# Reshaping a minibinder for an archaeal HEPN domain protein

The target is a HEPN domain-containing protein from Archaea.

Target sequence: MSNLEEATRWLKQGERDLGAAMVLMDKEFYESACFHAQQASEKALKSLLFMKGQRTIITHSTRELFREVKKVIPEFKDLGRASMELDKHYIPPRYPDAFPSGSPFEYYTKEDADKCIKYAESILAEVRNFLAK

Starting minibinder: SREEYERELRELLAEIEARVSPEEQQNARFLVEAIIDRLEDYEDDSEEAENLFDYYMSLLRRVFLGE

Folding the sequences together gives this model.
């Protein structure tokens, strides 16, 4: 599989997560919408690193992934704020408050989800621009 | 188990696809694929994975099947 084929696969998975986030937002599942917006962005940023030939990408952090993207694509738009804010919404599997009917699920708002989706859309739009070339 | 979760999610997706509009079929596919991916990060057969699976199965039925 070529670098471009691998990158395209990852971006396609990120697009699925963005689609999932939008459905969850529309149905008022705001915590899950934020989580999947983070996942969309994580996968989109990883796609660019795979495009550039990196094969060992072991972080879930959109902030760290953005920094790595800027190293190999210095002209990549400054989406550091978006990457940092989305990083807050990755919930590790071992963290006990990740489940329904408990905090933080009950305190996520529509505003939280809207911001997360807008940040993810910005990241995916910029990633698409680079993969289209 | 992870295989059982995935099988049940795909069976539910097929049920949803048979009963909803083409637009909602695409929405359900987006969500089911994202859920399967999320469950892969959990320890297999863990209580946390089972709770997340149960949450998403209920969510899918509520969102797409009106249950």
């Amino acid at each position: 599989m070529s670098n471009l084929e691998e990158a395209t696969r990852w971006l396609k998975q990120g697009e699925r997560d963005l689609g999932a986030a939008m459905v969850l937002m529309d149905k008022e599942f705001y915590e899950s919408a934020c989580f999947h917006a983070q996942q969309a962005s994580e996968k989109a940023l990883k796609s660019l690193l795979f495009m550039k030939g990196q094969r060992t990408i072991i972080t879930h952090s959109t902030r760290e992934l953005f920094r790595e993207v800027k190293k190999v694509i210095p002209e990549f738009k400054d989406l550091g704020r978006a990457s940092m804010e989305l990083d807050k919404h990755y919930i590790p599997p071992r963290y006990p408050d990740a489940f329904p009917s408990g905090s933080p699920f009950e305190y996520y708002t529509k505003e939280d989800a809207d911001k997360c989706i807008k940040y993810a859309e910005s990241i995916l739009a910029e990633v698409r621009n680079f993969l289209a070339k | 188990s992870r295989e059982e979760y995935e099988r049940e999610l795909r069976e539910l997706l097929a049920e949803i696809e048979a009963r909803v509009s083409p637009e909602e079929q695409q929405n359900a596919r987006f969500l089911v694929e994202a859920i399967i991916d999320r469950l892969e990060d959990y320890e297999d057969d863990s209580e946390e994975a089972e709770n997340l699976f149960d949450y998403y199965m209920s969510l899918l039925r509520r969102v797409f099947l009106g249950e």

All structures and binding effects here are computed, and would need confirming by experiment.

1. When tyrosine in place of Arg38 and leucine in place of Tyr56 are introduced into the starting binder, predicted binding declines. Arg38, on helix 2, lies against target Phe35, while Tyr56, on helix 3, hydrogen-bonds to target His36. Leucine cannot make that bond, but the variant has no reliable placement, and either change could be responsible.

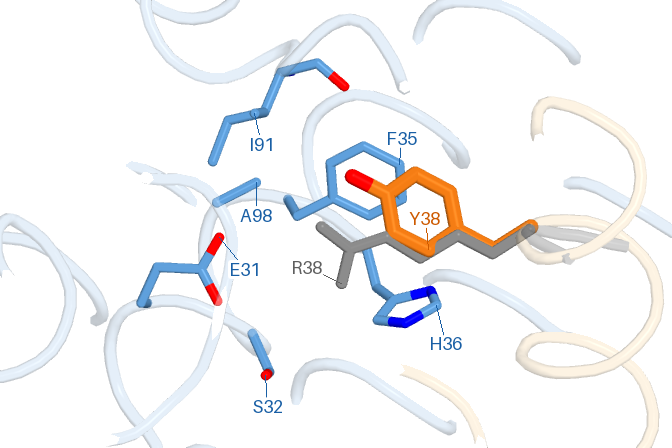
Tyrosine (orange) in place of Arg38 (gray), overlaid on the earlier pose, with target residues including Phe35 and His36 in blue. These views use one predicted model apiece and draw its polar contacts as dashes; the text follows the consensus of the predictions, so the two can differ.

2. For binding to the target, tryptophan in place of Tyr55 with lysine in place of Val63 is predicted to be detrimental. On helix 3, Tyr55 hydrogen-bonds to target Ser32 and meets target Phe105, while Val63 rests on target Lys27 and Phe29. The new pose is uncertain, but a bulkier ring or a positive charge beside the target's lysine could each be unwelcome.

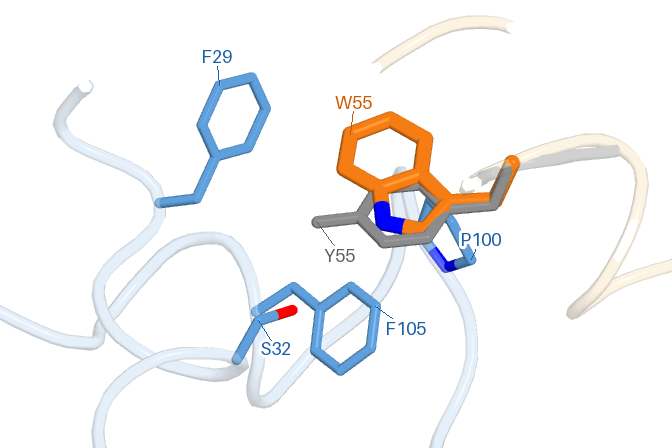
Tryptophan in place of Tyr55, overlaid on the earlier pose, with target Ser32 and Phe105.

3. Judged against the running best, the variant with phenylalanine in place of Tyr55 has a looser predicted hold. Only the hydroxyl is removed, yet the binder finds no dependable position. I infer that the ring alone is insufficient, perhaps because it cannot hydrogen-bond to target Ser32.

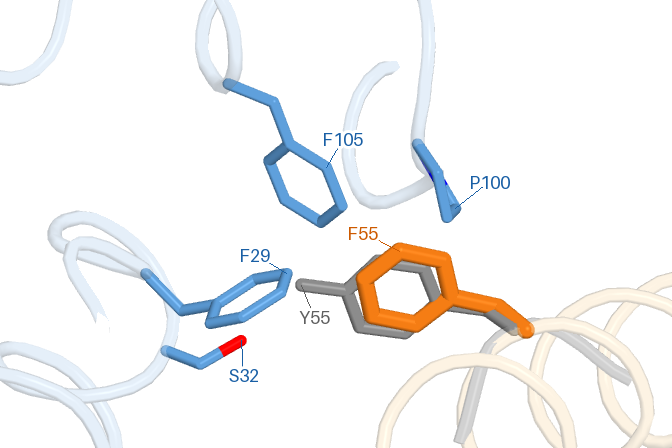
Phenylalanine in place of Tyr55, overlaid on the earlier pose, with target Phe29, Ser32 and Phe105.

4. Against the target, the variant with aspartate in place of Leu31 and tyrosine in place of Arg38 is predicted to perform worse than the running best. These helix 2 residues originally meet target Leu24 and Phe35, respectively. Burying a carboxylate against leucine would be costly, though with paired changes and no trustworthy pose, that explanation is tentative.

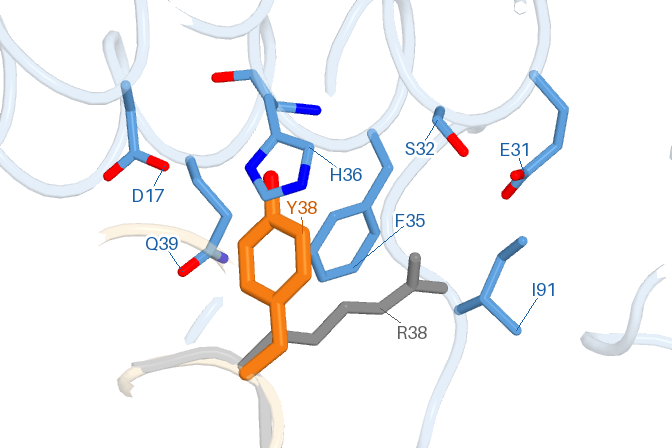
Tyrosine in place of Arg38, overlaid on the earlier pose, with target Phe35, His36 and Gln39.

5. The model says histidine in place of Ala34 weakens the interface. This helix 2 alanine just grazes target Asp17, Ala20 and His36. There may be too little room for an imidazole ring, although the variant is placed too uncertainly to establish a clash.

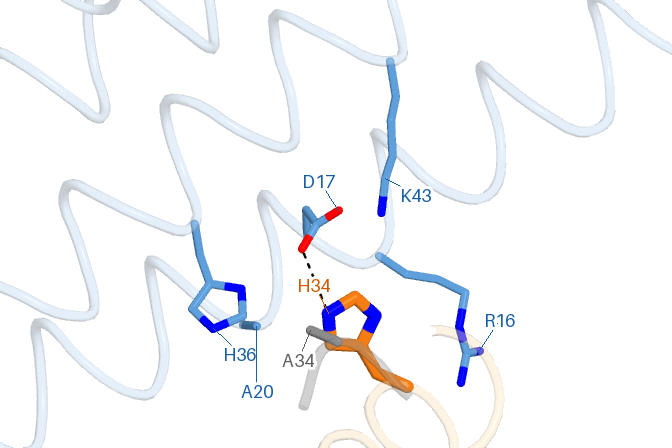
Histidine in place of Ala34, with target Asp17, Ala20 and His36.

6. If valine is put in place of Asn51 and tryptophan in place of Tyr55, binding is expected to be poorer. Asn51, on helix 3, has no consistent partner, whereas Tyr55 engages target Ser32 and Phe105. No clear pose emerges. Suspicion falls on losing the tyrosine again, but the valine's effect is not separated out.

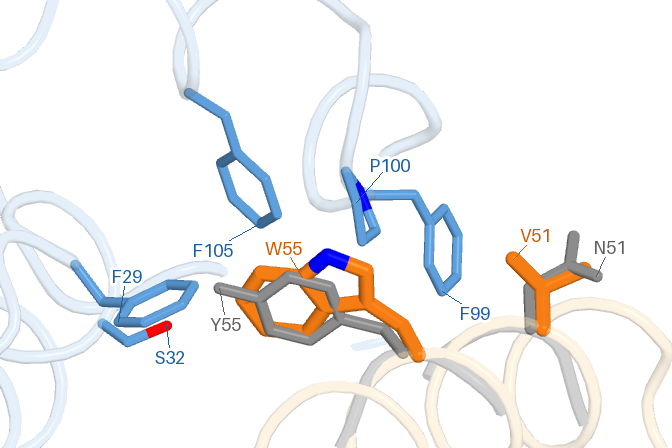
Tryptophan in place of Tyr55 and valine in place of Asn51, overlaid on the earlier pose, with target Ser32, Phe99 and Phe105.

7. When the running best takes glutamine in place of both Leu31 and Arg62, lysine in place of Tyr42 and tyrosine in place of Phe64, predicted binding declines. Beforehand, Leu31 meets target Leu24, and the loop residue Tyr42 sits on target Pro93. On helix 3, Arg62 leans on target Phe29 and Phe64 brushes target Val23. Several contacts with nonpolar residues are altered together, and the unresolved pose cannot tell us which matters.

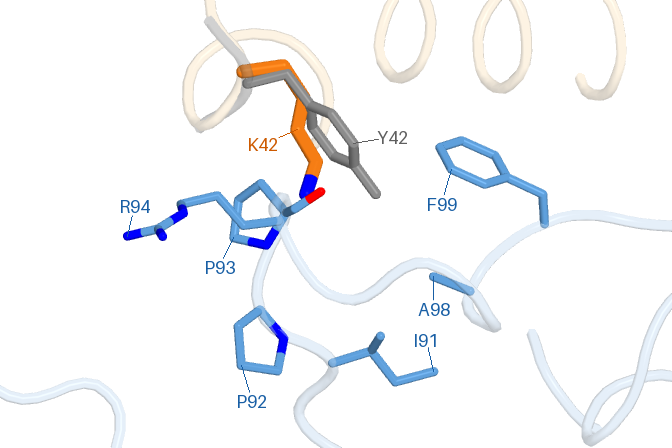
Lysine in place of Tyr42, overlaid on the earlier pose, with target Pro92, Pro93 and Arg94.

8. For binding to the target, tryptophan in place of Leu59 is computed to be detrimental. Leu59 reaches from helix 3 to nestle against target Leu24 and Phe29. The variant does not dock convincingly, plausibly because an indole is too large for a site that suits leucine.

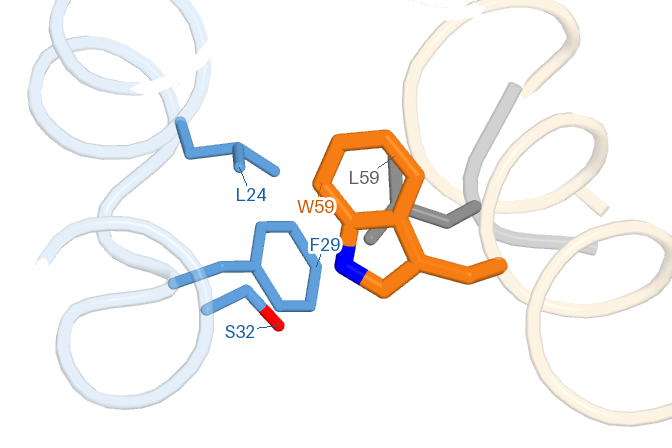
Tryptophan in place of Leu59, with target Leu24, Phe29 and Ser32.

9. Judged against the running best, the variant with phenylalanine in place of Leu59 has a looser modelled hold. This smaller ring also leaves the placement in doubt. Hydrophobicity alone seems insufficient beside target Leu24 and Phe29, which may prefer leucine's compact, branched shape.

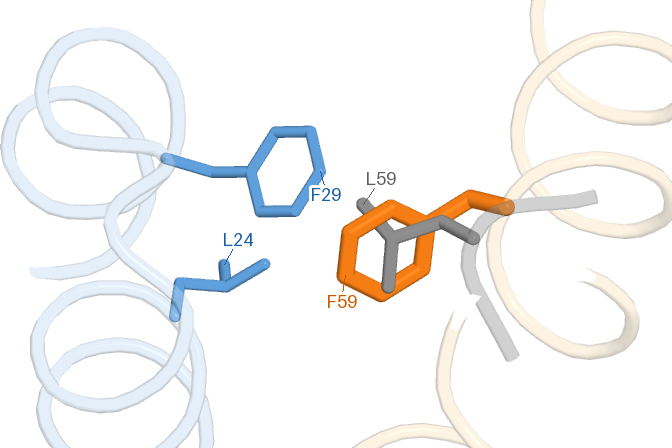
Phenylalanine in place of Leu59, with target Leu24 and Phe29.

10. Against the target, the variant with isoleucine in place of Asp41 and valine in place of Glu48 is predicted to perform on par with the running best. Both acids, on helices 2 and 3 respectively, only skim target Pro93. In a shifted pose, Ile41 presses on target Tyr90 and Val48 grazes target Pro92 and Arg94. Binder Tyr42 hydrogen-bonds to the backbone of target Tyr90 and, along with binder Leu52, meets target Pro92. However, the binder loses its contacts from Tyr42 to target Pro93, Tyr56 to target His36 and Leu59 to target Leu24. Gains and losses appear to cancel, and the starting design remains the running best.

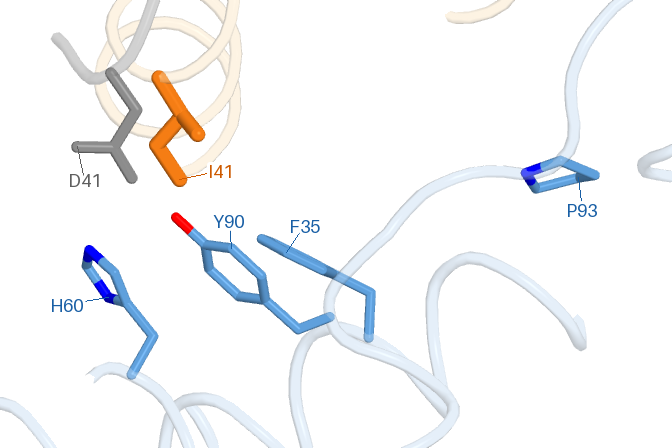
Isoleucine in place of Asp41, with target Tyr90 and Pro93.

11. The model says lysine in place of Asn27 greatly strengthens the interface. This helix 2 position lies against target Val23 before and after, and binder Ala34 gains contact with target Asp17. Lysine's long aliphatic stem may suit the valine, and its charge may complement nearby target Asp26. No salt bridge between them appears here, however, so the contacts do not fully explain so large a gain. This variant becomes the running best.

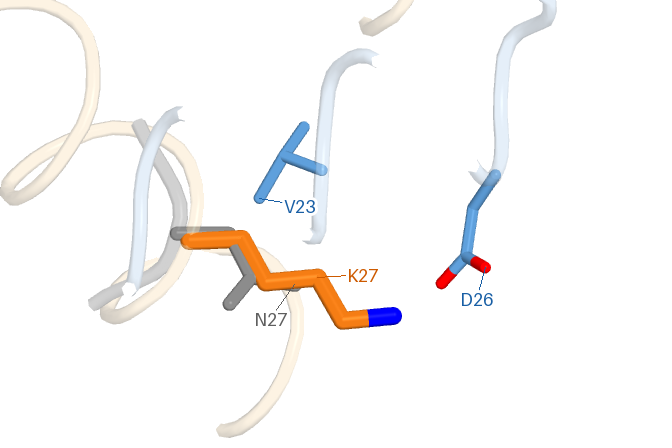
Lysine in place of Asn27, with target Val23 and Asp26.

12. If the binder takes leucine in place of Arg38, arginine in place of Glu40, glutamine in place of Asp54 and alanine in place of Val63, binding is expected to be better. Where Arg38 met target Phe35 and Phe99, Leu38 meets target Phe35 and Gln39, offering the ring a nonpolar partner. Ala63 keeps valine's contacts with target Lys27 and Phe29 and adds a backbone hydrogen bond to that lysine. Positions 40 and 54 have no lasting target contact either way.

The pose shifts, and binder Lys27 now forms a salt bridge with target Asp26. Binder Ala34 and Asp37 leave target Asp17 and settle against target Arg16, which spares Asp37 a like-charge neighbour, although its salt bridge to target Lys43 is lost. No single change can take the credit, and all four are carried forward.

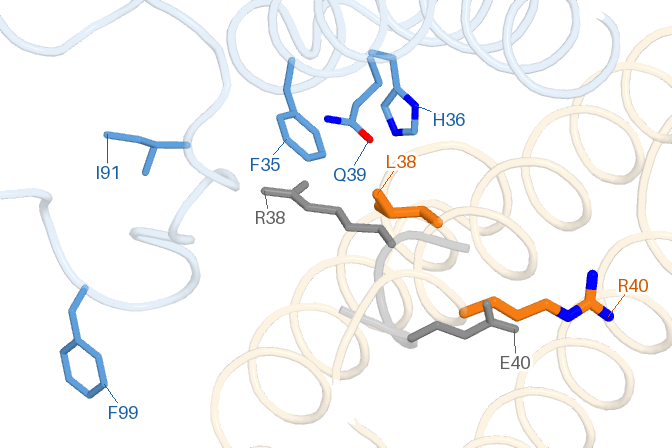
Leucine in place of Arg38 and arginine in place of Glu40, with target Phe35, Gln39 and Phe99.

13. When aspartate in place of Phe30, arginine in place of Asp37, phenylalanine in place of Tyr55 and isoleucine in place of Ala63 are introduced, predicted binding declines sharply. In the running best, Phe30 covers target Arg16 and Gly19, and Asp37 forms a salt bridge with that arginine. Tyr55 lies against target Ser32, Pro93 and Arg94, and Ala63 against target Lys27 and Phe29. Reversing the charge at 37 could repel the target's arginine, and phenylalanine at 55 has already fared badly alone, but without a credible pose the loss cannot be apportioned.

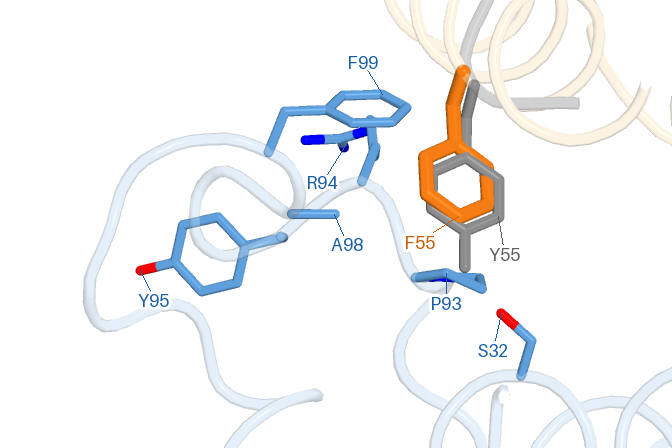
Phenylalanine in place of Tyr55, with target Ser32, Pro93 and Arg94.

14. For binding to the target, methionine in place of Leu31 is predicted to be severely detrimental. Leu31 fits against target Ala20 and Leu24, and the variant has no well-defined pose. Methionine is also hydrophobic, but longer, unbranched and more flexible, so this patch probably selects for shape.

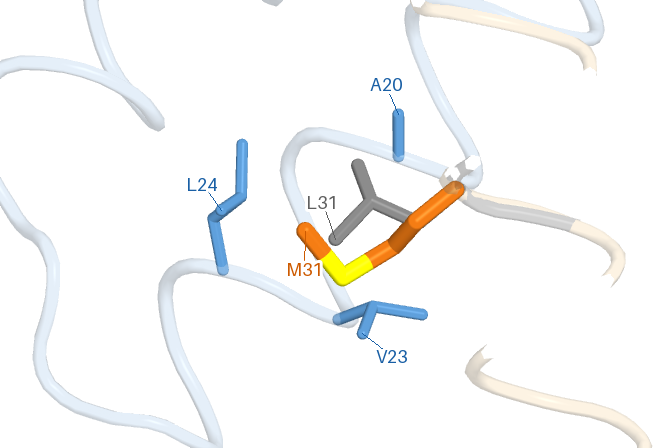
Methionine in place of Leu31, overlaid on the earlier pose, with target Ala20, Val23 and Leu24.

15. Judged against the running best, the variant with tryptophan in place of both Tyr55 and Ala63 has a far looser predicted hold. Tyr55 sits against target Ser32, Pro93 and Arg94, while Ala63 comes close enough to bond to target Lys27 through the backbone. An indole at either site might push helix 3 away, though no dependable structure confirms it.

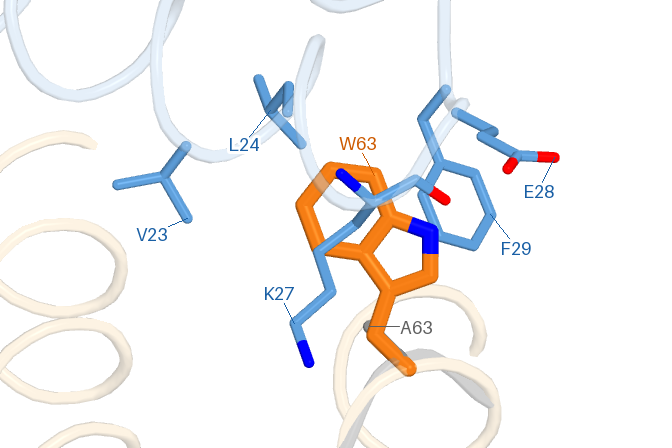
Tryptophan in place of Ala63, overlaid on the earlier pose, with target Lys27 and Phe29.

16. Against the target, the variant with glutamine in place of Phe30 and alanine in place of Arg62 is predicted to perform better than the running best. Phe30 rested on target Arg16 and Gly19, whereas Gln30 only brushes target Gly19, Ala20 and Val23. Ala62 retains just a trace of arginine's contact with target Phe29, and binder Asp37 loses its packing against target Arg16 while keeping the salt bridge. These thinner contacts do not explain the gain. Both changes are carried forward.

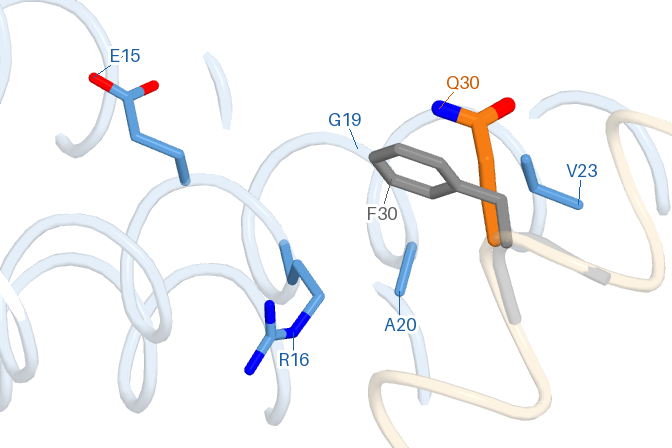
Glutamine in place of Phe30, with target Arg16, Gly19, Ala20 and Val23.

17. The model says glutamate in place of Asp41 with phenylalanine in place of Tyr55 greatly weakens the interface. Asp41 lightly touched target Gln39 and Lys43, and Tyr55 was seated against target Ser32, Pro93, Tyr95 and Pro96. The variant adopts a different pose, with Phe55 against target Lys88 and Glu41 near the like charge of target Glu64. This fits a preference for tyrosine at 55, though it showed no hydrogen bond here, and the glutamate may contribute.

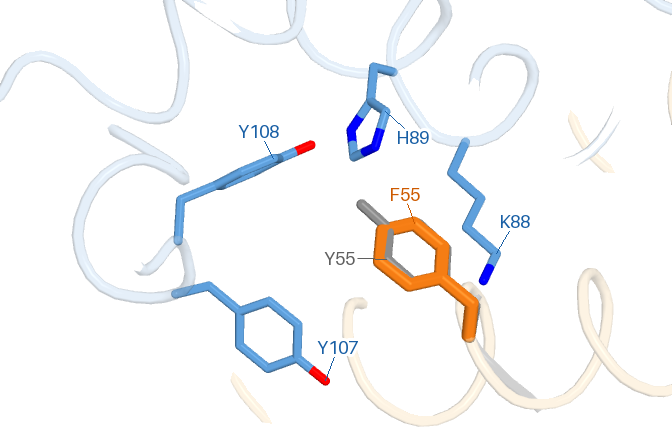
Phenylalanine in place of Tyr55, with the old binder overlaid on the new pose and target Lys88, His89, Tyr107 and Tyr108 shown.

The overall best is variant 16, which has a confidently modelled interface and is predicted to bind far better than the start. It carries Lys27, Gln30, Leu38, Arg40, Gln54, Ala62 and Ala63.

Final sequence: SREEYERELRELLAEIEARVSPEEQQKARQLVEAIIDLLRDYEDDSEEAENLFQYYMSLLRAAFLGE

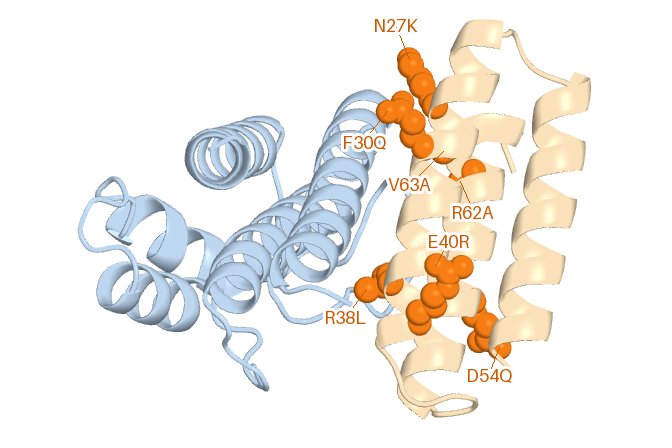
The final complex, with the target pale blue, the binder pale orange and side chains that differ from the start as orange spheres.

The predictions favor a closely fitted nonpolar centre on helices 2 and 3: Leu31 against target Leu24, Leu59 against target Leu24 and Phe29, and Leu38 against target Phe35. They favor tyrosine at 55, seated by target Ser32, Pro93, Tyr95 and Pro96, and the best design keeps Tyr56 hydrogen-bonded to target Ser32 and His36. A small residue at 63 appears to suit the approach to target Lys27 and Phe29, with binder Phe64 also resting on that lysine.

Around this centre, the predictions favor complementary charges, above all lysine at binder position 27, which ends up against target Val23 and paired with target Asp26. Binder Asp37 pairs with target Arg16, and binder Glu24 with target Lys27, despite also lying near target Asp26. Binder positions 30 and 62 need no bulky side chain. The changes to avoid, each unfavorable alone, are methionine at 31, histidine at 34, phenylalanine at 55, and phenylalanine or tryptophan at 59. Polar residues at 31, tyrosine at 38, tryptophan at 55 and larger residues at 63 are also suspect, though tested only alongside other changes.